The binder covers one face of a target helix, together with the neighboring strand ends and loops and the start of another helix. This surface belongs to a response regulator from Cyanophyceae containing a CheY-like receiver domain and an HTH DNA-binding domain.

Target sequence: MLSCQNPLLRVLVVDDHELTRVSLKLALSAQSQIDIVGLASNGKEAIEMVERYRPDVIILDLQMPVMDGLSASTHIKSIEPTTQIIAYSSVEDPQLEVMSQTAPIDVFCKKDTATKDLINLVKEMGDRKTNPLDGRANTSGND

The design is a 75-residue minibinder that meets the target with its first two helices.

Starting sequence: FDWDRIEKVILENARQLRKYEKLLKKDPNNEYYQYEYRMYQSYFDDAVEVYEAAVAKEGKMERRRKFLKRLAKIL

Modelled complex:
């Protein structure tokens, strides 16, 4: 644990497949510093949960109807600009990749990446949100 | 600890693995099937790891034995 204050990273998972949502919740909840504050099945639910829970990190499936995911990311950043958005996708559509580069996505992660790498990315993005620097990359002392 | 939920997650991921294994036998170079298979394999392995740690901690060997029989029917 890097923080002396035991901060919980508040994470929202957004994916239209129930099995993906519950599988990620199980894996992420095994991490003592992560709190899954919600599981949303579409962009509308995601926006509502951001308004309610103000998560630190969002894992956002871009393979929901594409405009729903990308539109949600834009709205979410307008509500809570400091929320970190991880785009989580099986990247099979070149048009989706191009469209996702114009959205306010903080980082991209492929679904076939080992879950340990996703967990580490969640922790890294959480540190960036609480970074005392004015939006620059996190400093040493992380990990 | 929700034993029923974790066992359900393991079984559902196993069903997806079997599905994509069959699809890959017919079309081994399909990148979409390859990605889905790897994703479900990771979820399956994660859930099994959590499950086995809980079994070791709480000594639920009879529950594990019954569950493994159910899992074997899928795999």
């Amino acid at each position: 644990m890097l923080s002396c204050q035991n901060p919980l990273l508040r994470v929202l998972v957004v994916d239209d497949h129930e099995l993906t949502r519950v599988s990620l919740k199980l894996a992420l909840s095994a991490q003592s510093q992560i709190d899954i504050v919600g599981l949303a099945s579409n962009g509308k639910e995601a926006i509502e949960m951001v308004e309610r829970y103000r998560p630190d990190v969002i894992i956002l499936d871009l393979q929901m109807p594409v405009m729903d995911g990308l539109s949600a990311s834009t709205h979410i950043k307008s509500i809570e600009p400091t929320t970190q958005i991880i785009a989580y996708s099986s990247v099979e559509d070149p048009q989706l990749e191009v469209m996702s580069q114009t959205a306010p996505i903080d980082v991209f992660c492929k679904k076939d990446t080992a879950t340990k790498d996703l967990i580490n990315l969640v922790k890294e993005m959480g540190d960036r949100k609480t970074n005392p620097l004015d939006g620059r990359a996190n400093t040493s002392g992380n990990d | 600890f929700d034993w029923d939920r974790i066992e359900k997650v393991i079984l559902e991921n196993a069903r997806q693995l079997r599905k994509y294994e069959k699809l890959l036998k017919k079309d081994p170079n399909n990148e979409y099937y390859q990605y889905e298979y790897r994703m479900y394999q990771s979820y399956f392995d994660d859930a099994v790891e959590v499950y086995e740690a809980a079994v070791a901690k709480e000594g639920k060997m009879e529950r594990r034995r019954k569950f493994l029989k159910r899992l074997a029917k899928i795999l």

All structures and binding effects here are computed predictions, not measurements. Each round makes one substitution in the incumbent, the best design so far, and is judged against it.

## Round 1: position 39

M39->T, in binder helix 2, brings a large predicted loss. Methionine lies against the target's K111, whereas the threonine variant has no reliable placement. A short, branched side chain probably cannot reach the lysine's aliphatic stem.

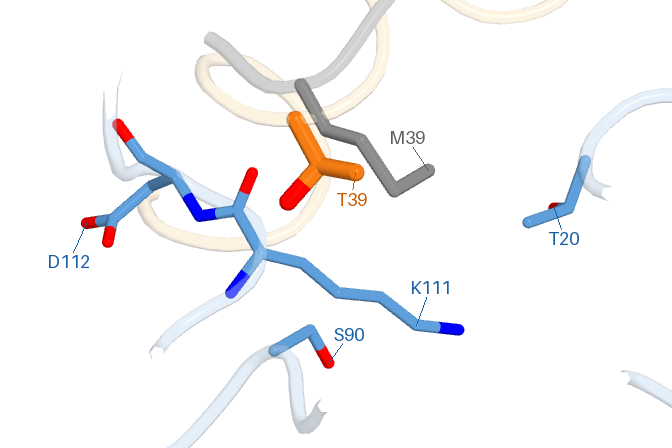
M39->T, with the old side chain gray, the new one orange, and target residues T20, S90, K111 and D112 blue. The close-ups each come from a single predicted structure, whose polar contacts are dashed; the description keeps to bonds found in a majority of the models.

## Round 2: position 43

With Y43->R, the modelled interaction gets much weaker. This helix 2 tyrosine nestles against the target's T20, S23 and L24 and hydrogen-bonds to its Y88. Arginine leaves the complex uncertain, plausibly because a flexible, charged chain is a poor replacement for a packed ring.

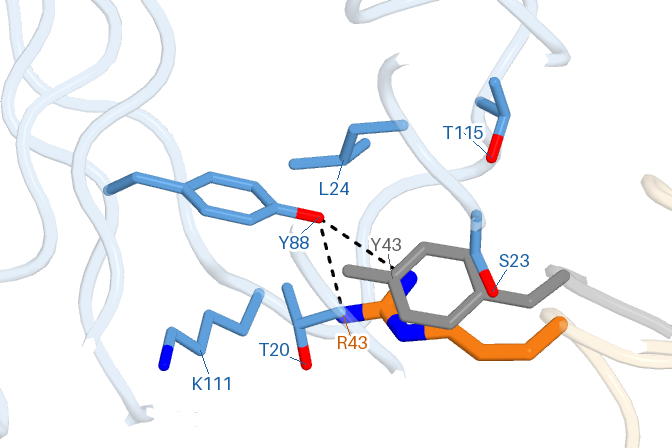
Y43->R among target residues T20, S23, L24 and Y88.

## Round 3: position 42

S42->R is disfavored by the calculation. From helix 2, serine hydrogen-bonds to both the backbone and the side chain of the target's T115. No dependable binding mode emerges for arginine, which is presumably too long to reproduce those close bonds.

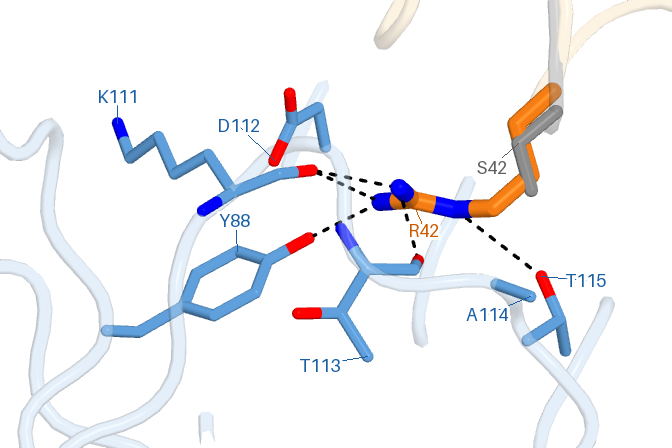
S42->R beside target residues K111 through T115.

## Round 4: position 36

The predicted effect of E36->M is negative. This helix 2 glutamate has no persistent partner on the target, and the methionine variant cannot be placed with confidence, so the contacts do not explain the loss.

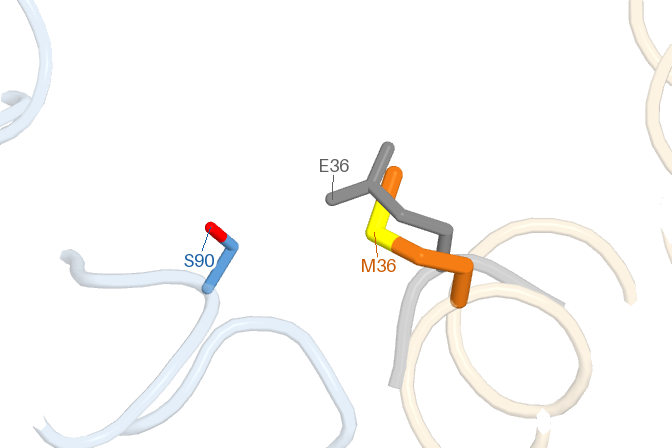
E36->M near the target's S90.

## Round 5: position 35

The Y35->N variant is predicted to bind far more weakly. Tyrosine reaches from helix 2 to rest on the target's loop residue D112. With asparagine the docking is unresolved, perhaps because the smaller side chain covers too little of the loop.

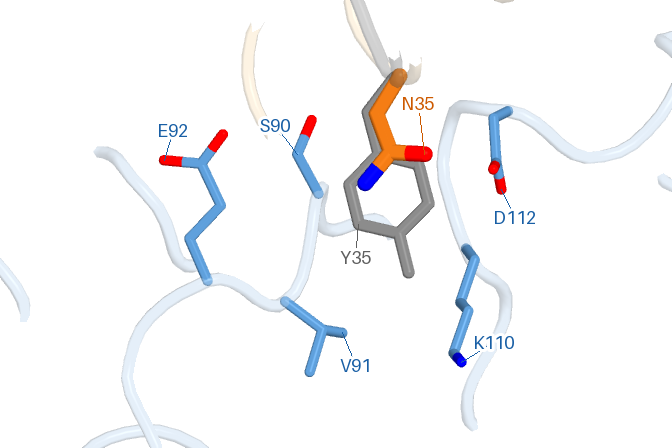
Y35->N laid onto the earlier design's pose, with target residues S90, V91, K110 and D112.

## Round 6: position 42

S42->Y produces a large predicted loss. Serine's bonds to the target's T115 give way to an ill-defined complex. Tyrosine also has a hydroxyl, but carries it at the end of a ring that likely crowds this spot.

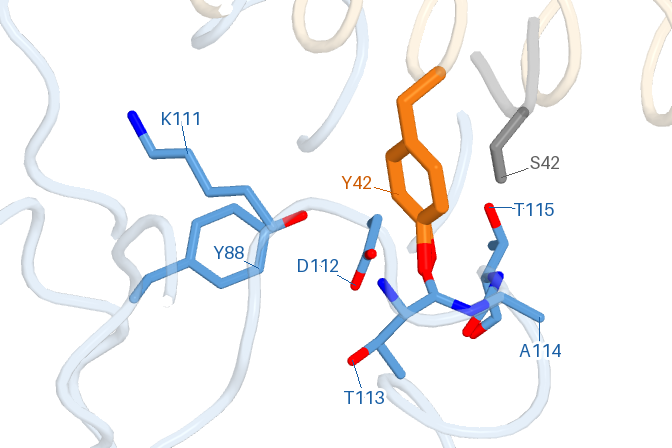
S42->Y with the target's Y88, D112 and T115.

## Round 7: position 50

The calculation strongly disfavors V50->E. Valine, on helix 2, only grazes the target's L26 and A30, yet glutamate leaves no trustworthy arrangement. Holding a carboxylate beside these nonpolar residues may cost it water without supplying a partner.

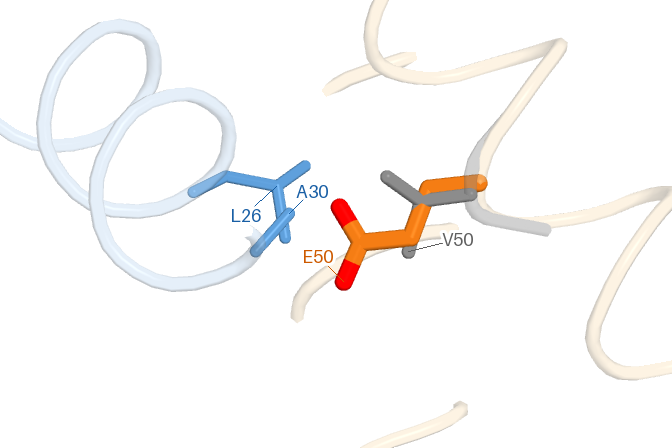
V50->E superimposed on the earlier design's pose, beside the target's L26 and A30.

## Round 8: position 42

S42->D makes the modelled interaction much weaker, and the binder's position becomes uncertain. Aspartate is compact, but it is charged and cannot donate a hydrogen bond. Taken with arginine and tyrosine, this suggests that the target's T115 suits a small, neutral hydroxyl.

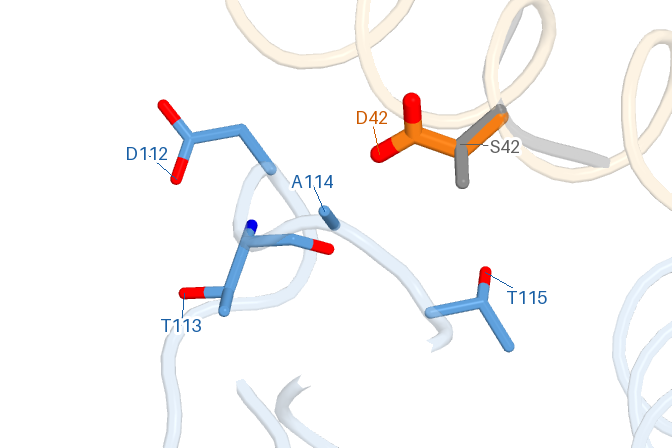
S42->D laid onto the earlier design's pose, alongside target residues D112 through T115.

## Round 9: position 5

R5->E, in helix 1, gives a large predicted gain. Arginine puts positive charge close to the target's K25. Glutamate makes no lasting contact in this model, so relief of that repulsion is the likeliest explanation. The variant becomes the incumbent.

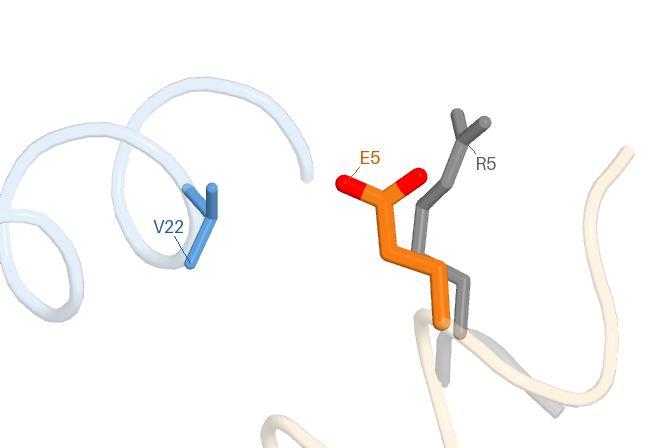
R5->E near the target's V22.

## Round 10: position 35

With Y35->F, the design is predicted to bind more tightly. In the incumbent, tyrosine touches the target's S90 and D112 and hydrogen-bonds to its backbone at S89, S90 and K111. Phenylalanine gives up those bonds but extends the packing to the target's K110 and K111, which may more than compensate. F35 is carried forward with E5.

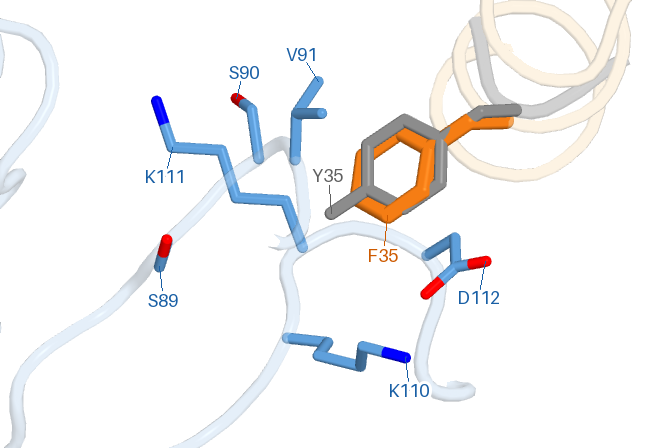
Y35->F among target residues S89, S90, K110, K111 and D112.

## Round 11: position 35

F35->Q leaves predicted binding about the same. Glutamine keeps the target's S90 and D112, trading the lysines for packing and a backbone hydrogen bond at its V91. A ring thus seems dispensable given enough reach, which asparagine may have lacked, although it was tried in an earlier design. F35 stays.

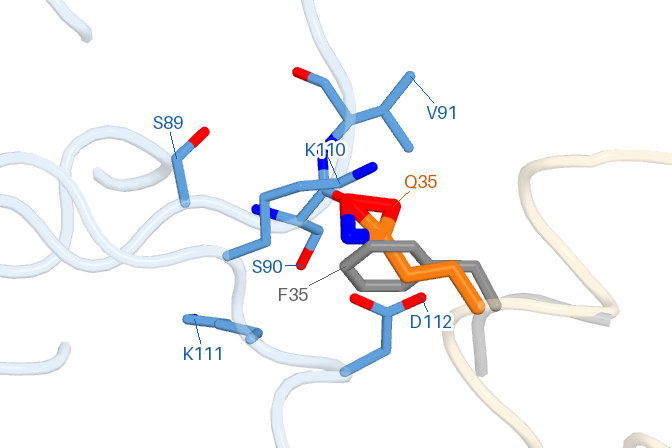
F35->Q with the target's S90, V91, K110, K111 and D112.

## Round 12: position 43

Y43->I has a strongly negative predicted effect. The ring that sits against the target's T20, S23 and L24 is gone, and no convincing complex remains. Hydrophobicity alone appears insufficient, since branched isoleucine lacks tyrosine's length and flat face.

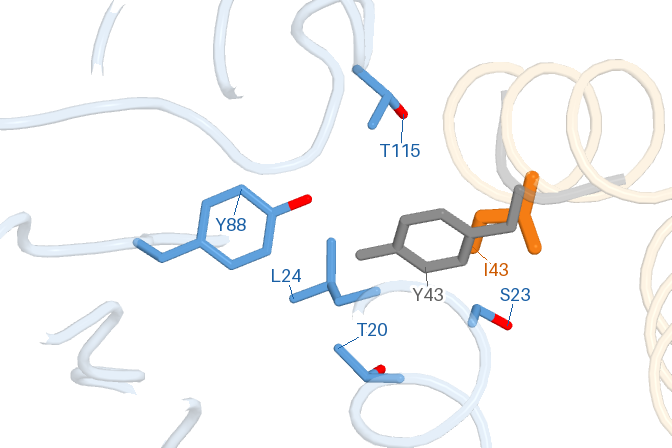
Y43->I overlaid on the earlier design's pose, with target residues T20, S23, L24 and Y88.

## Round 13: position 12

After E12->Y, the modelled interaction is far weaker. Glutamate lies along the target's L19 from helix 1, while the tyrosine variant has no settled orientation. A rigid ring may fit poorly where a flexible chain can adapt, though the contacts do not establish this.

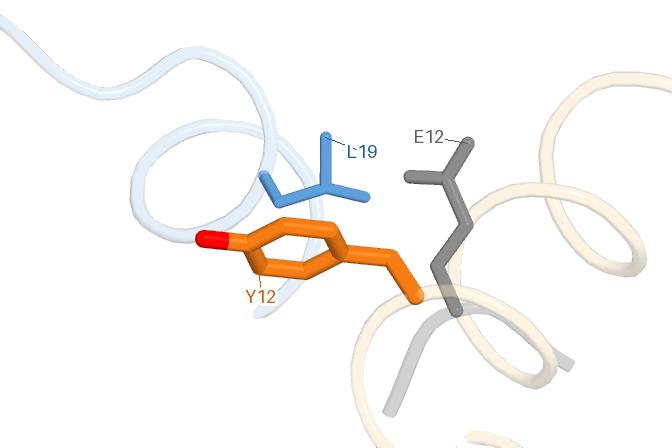
E12->Y next to the target's L19.

## Round 14: position 12

E12->K is essentially neutral in the calculation. Lysine rests on the target's L19 as glutamate does, suggesting that their shared methylene stem matters more than the sign of the charge. The incumbent keeps E12.

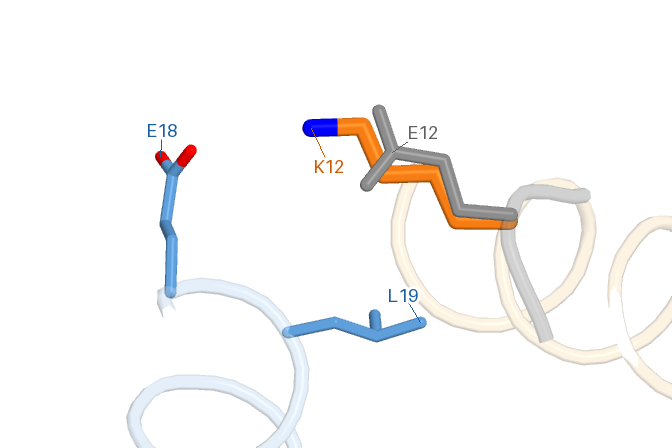
E12->K beside target residues E18 and L19.

## Round 15: position 43

A large predicted loss follows Y43->S, and the binding geometry is left in doubt. Serine retains a hydroxyl, but is probably too short either to reach the target's Y88 or to fill the space beside its T20, S23 and L24.

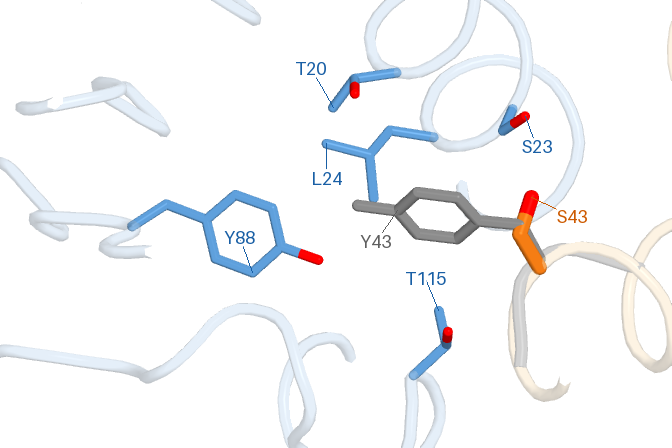
Y43->S laid onto the earlier design's pose, facing the target's T20, S23, L24 and Y88.

## Round 16: position 43

Y43->F makes no appreciable difference to the modelled interaction. Phenylalanine preserves the packing against the target's T20, S23 and L24 while dropping the hydrogen bond to its Y88. Set beside arginine, isoleucine and serine, this points to the aromatic ring as the important feature. Y43 is retained.

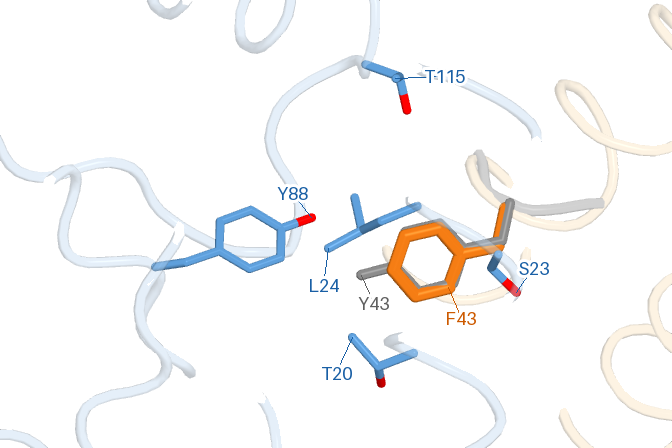
Y43->F against target residues T20, S23, L24 and Y88.

## Round 17: position 47

A47->L, in helix 2, is favored by the calculation. Alanine scarcely reaches the target's L26, whereas leucine settles against its S23, L26 and A27, apparently filling spare room with nonpolar surface.

The surroundings adjust too. Binder E5 and V9 gain contact with the target's L26 and S23, respectively, and the backbone of binder S42 bonds to target T115. Binder D46 loses its contact with target A27 and its hydrogen bond to target T115, and binder V50 leaves target L26. L47 joins the incumbent.

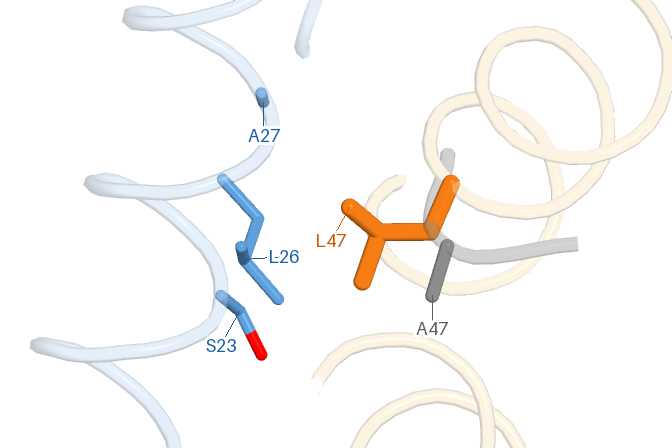
A47->L beside the target's S23, L26 and A27.

## Round 18: position 13

Predicted binding holds roughly level with N13->L. Both side chains touch the target's L19 from helix 1, but only asparagine hydrogen-bonds to its S23. That bond may add little, or leucine's nonpolar contact may offset its loss. N13 stays.

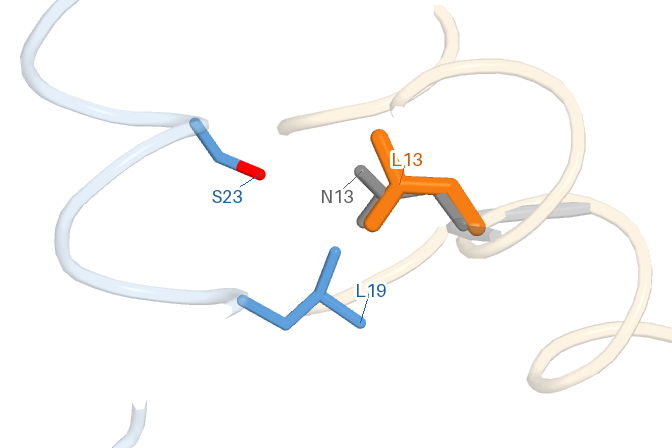
N13->L with target residues L19 and S23.

## The resulting design

The best design overall carries R5->E/Y35->F/A47->L and is predicted to bind far more tightly than the start. Its interface is modelled with confidence, and here binder E5 does form a salt bridge with the target's K25.

Final sequence: FDWDEIEKVILENARQLRKYEKLLKKDPNNEYYQFEYRMYQSYFDDLVEVYEAAVAKEGKMERRRKFLKRLAKIL

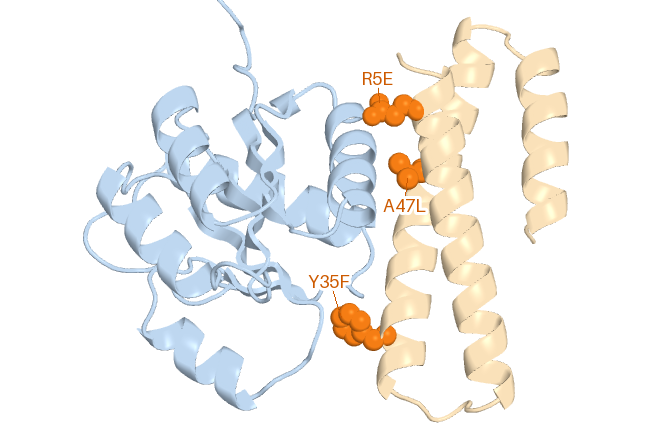
The whole final complex, with the target pale blue, the binder pale orange, and the side chains from R5->E/Y35->F/A47->L as orange spheres.

## What this target wants

The predictions favor an interface centered on binder helix 2. They call for tyrosine or phenylalanine at position 43 against the target's T20, S23 and L24, serine at 42 bonding to target T115, methionine's reach at 39 along target K111, and leucine at 47 over target L26 and A27. At binder position 35, phenylalanine and glutamine serve about equally against the target's S90 and D112.

On helix 1, the calculation prefers glutamate to arginine at position 5, near the target's K25. Around target L19 it accepts glutamate or lysine at binder position 12, and asparagine or leucine at 13.

The predictions argue against losing the binder's ring at 43, adding bulk or charge at 42, using short side chains at 35 or 39, and placing tyrosine at 12, methionine at 36 or a carboxylate at 50.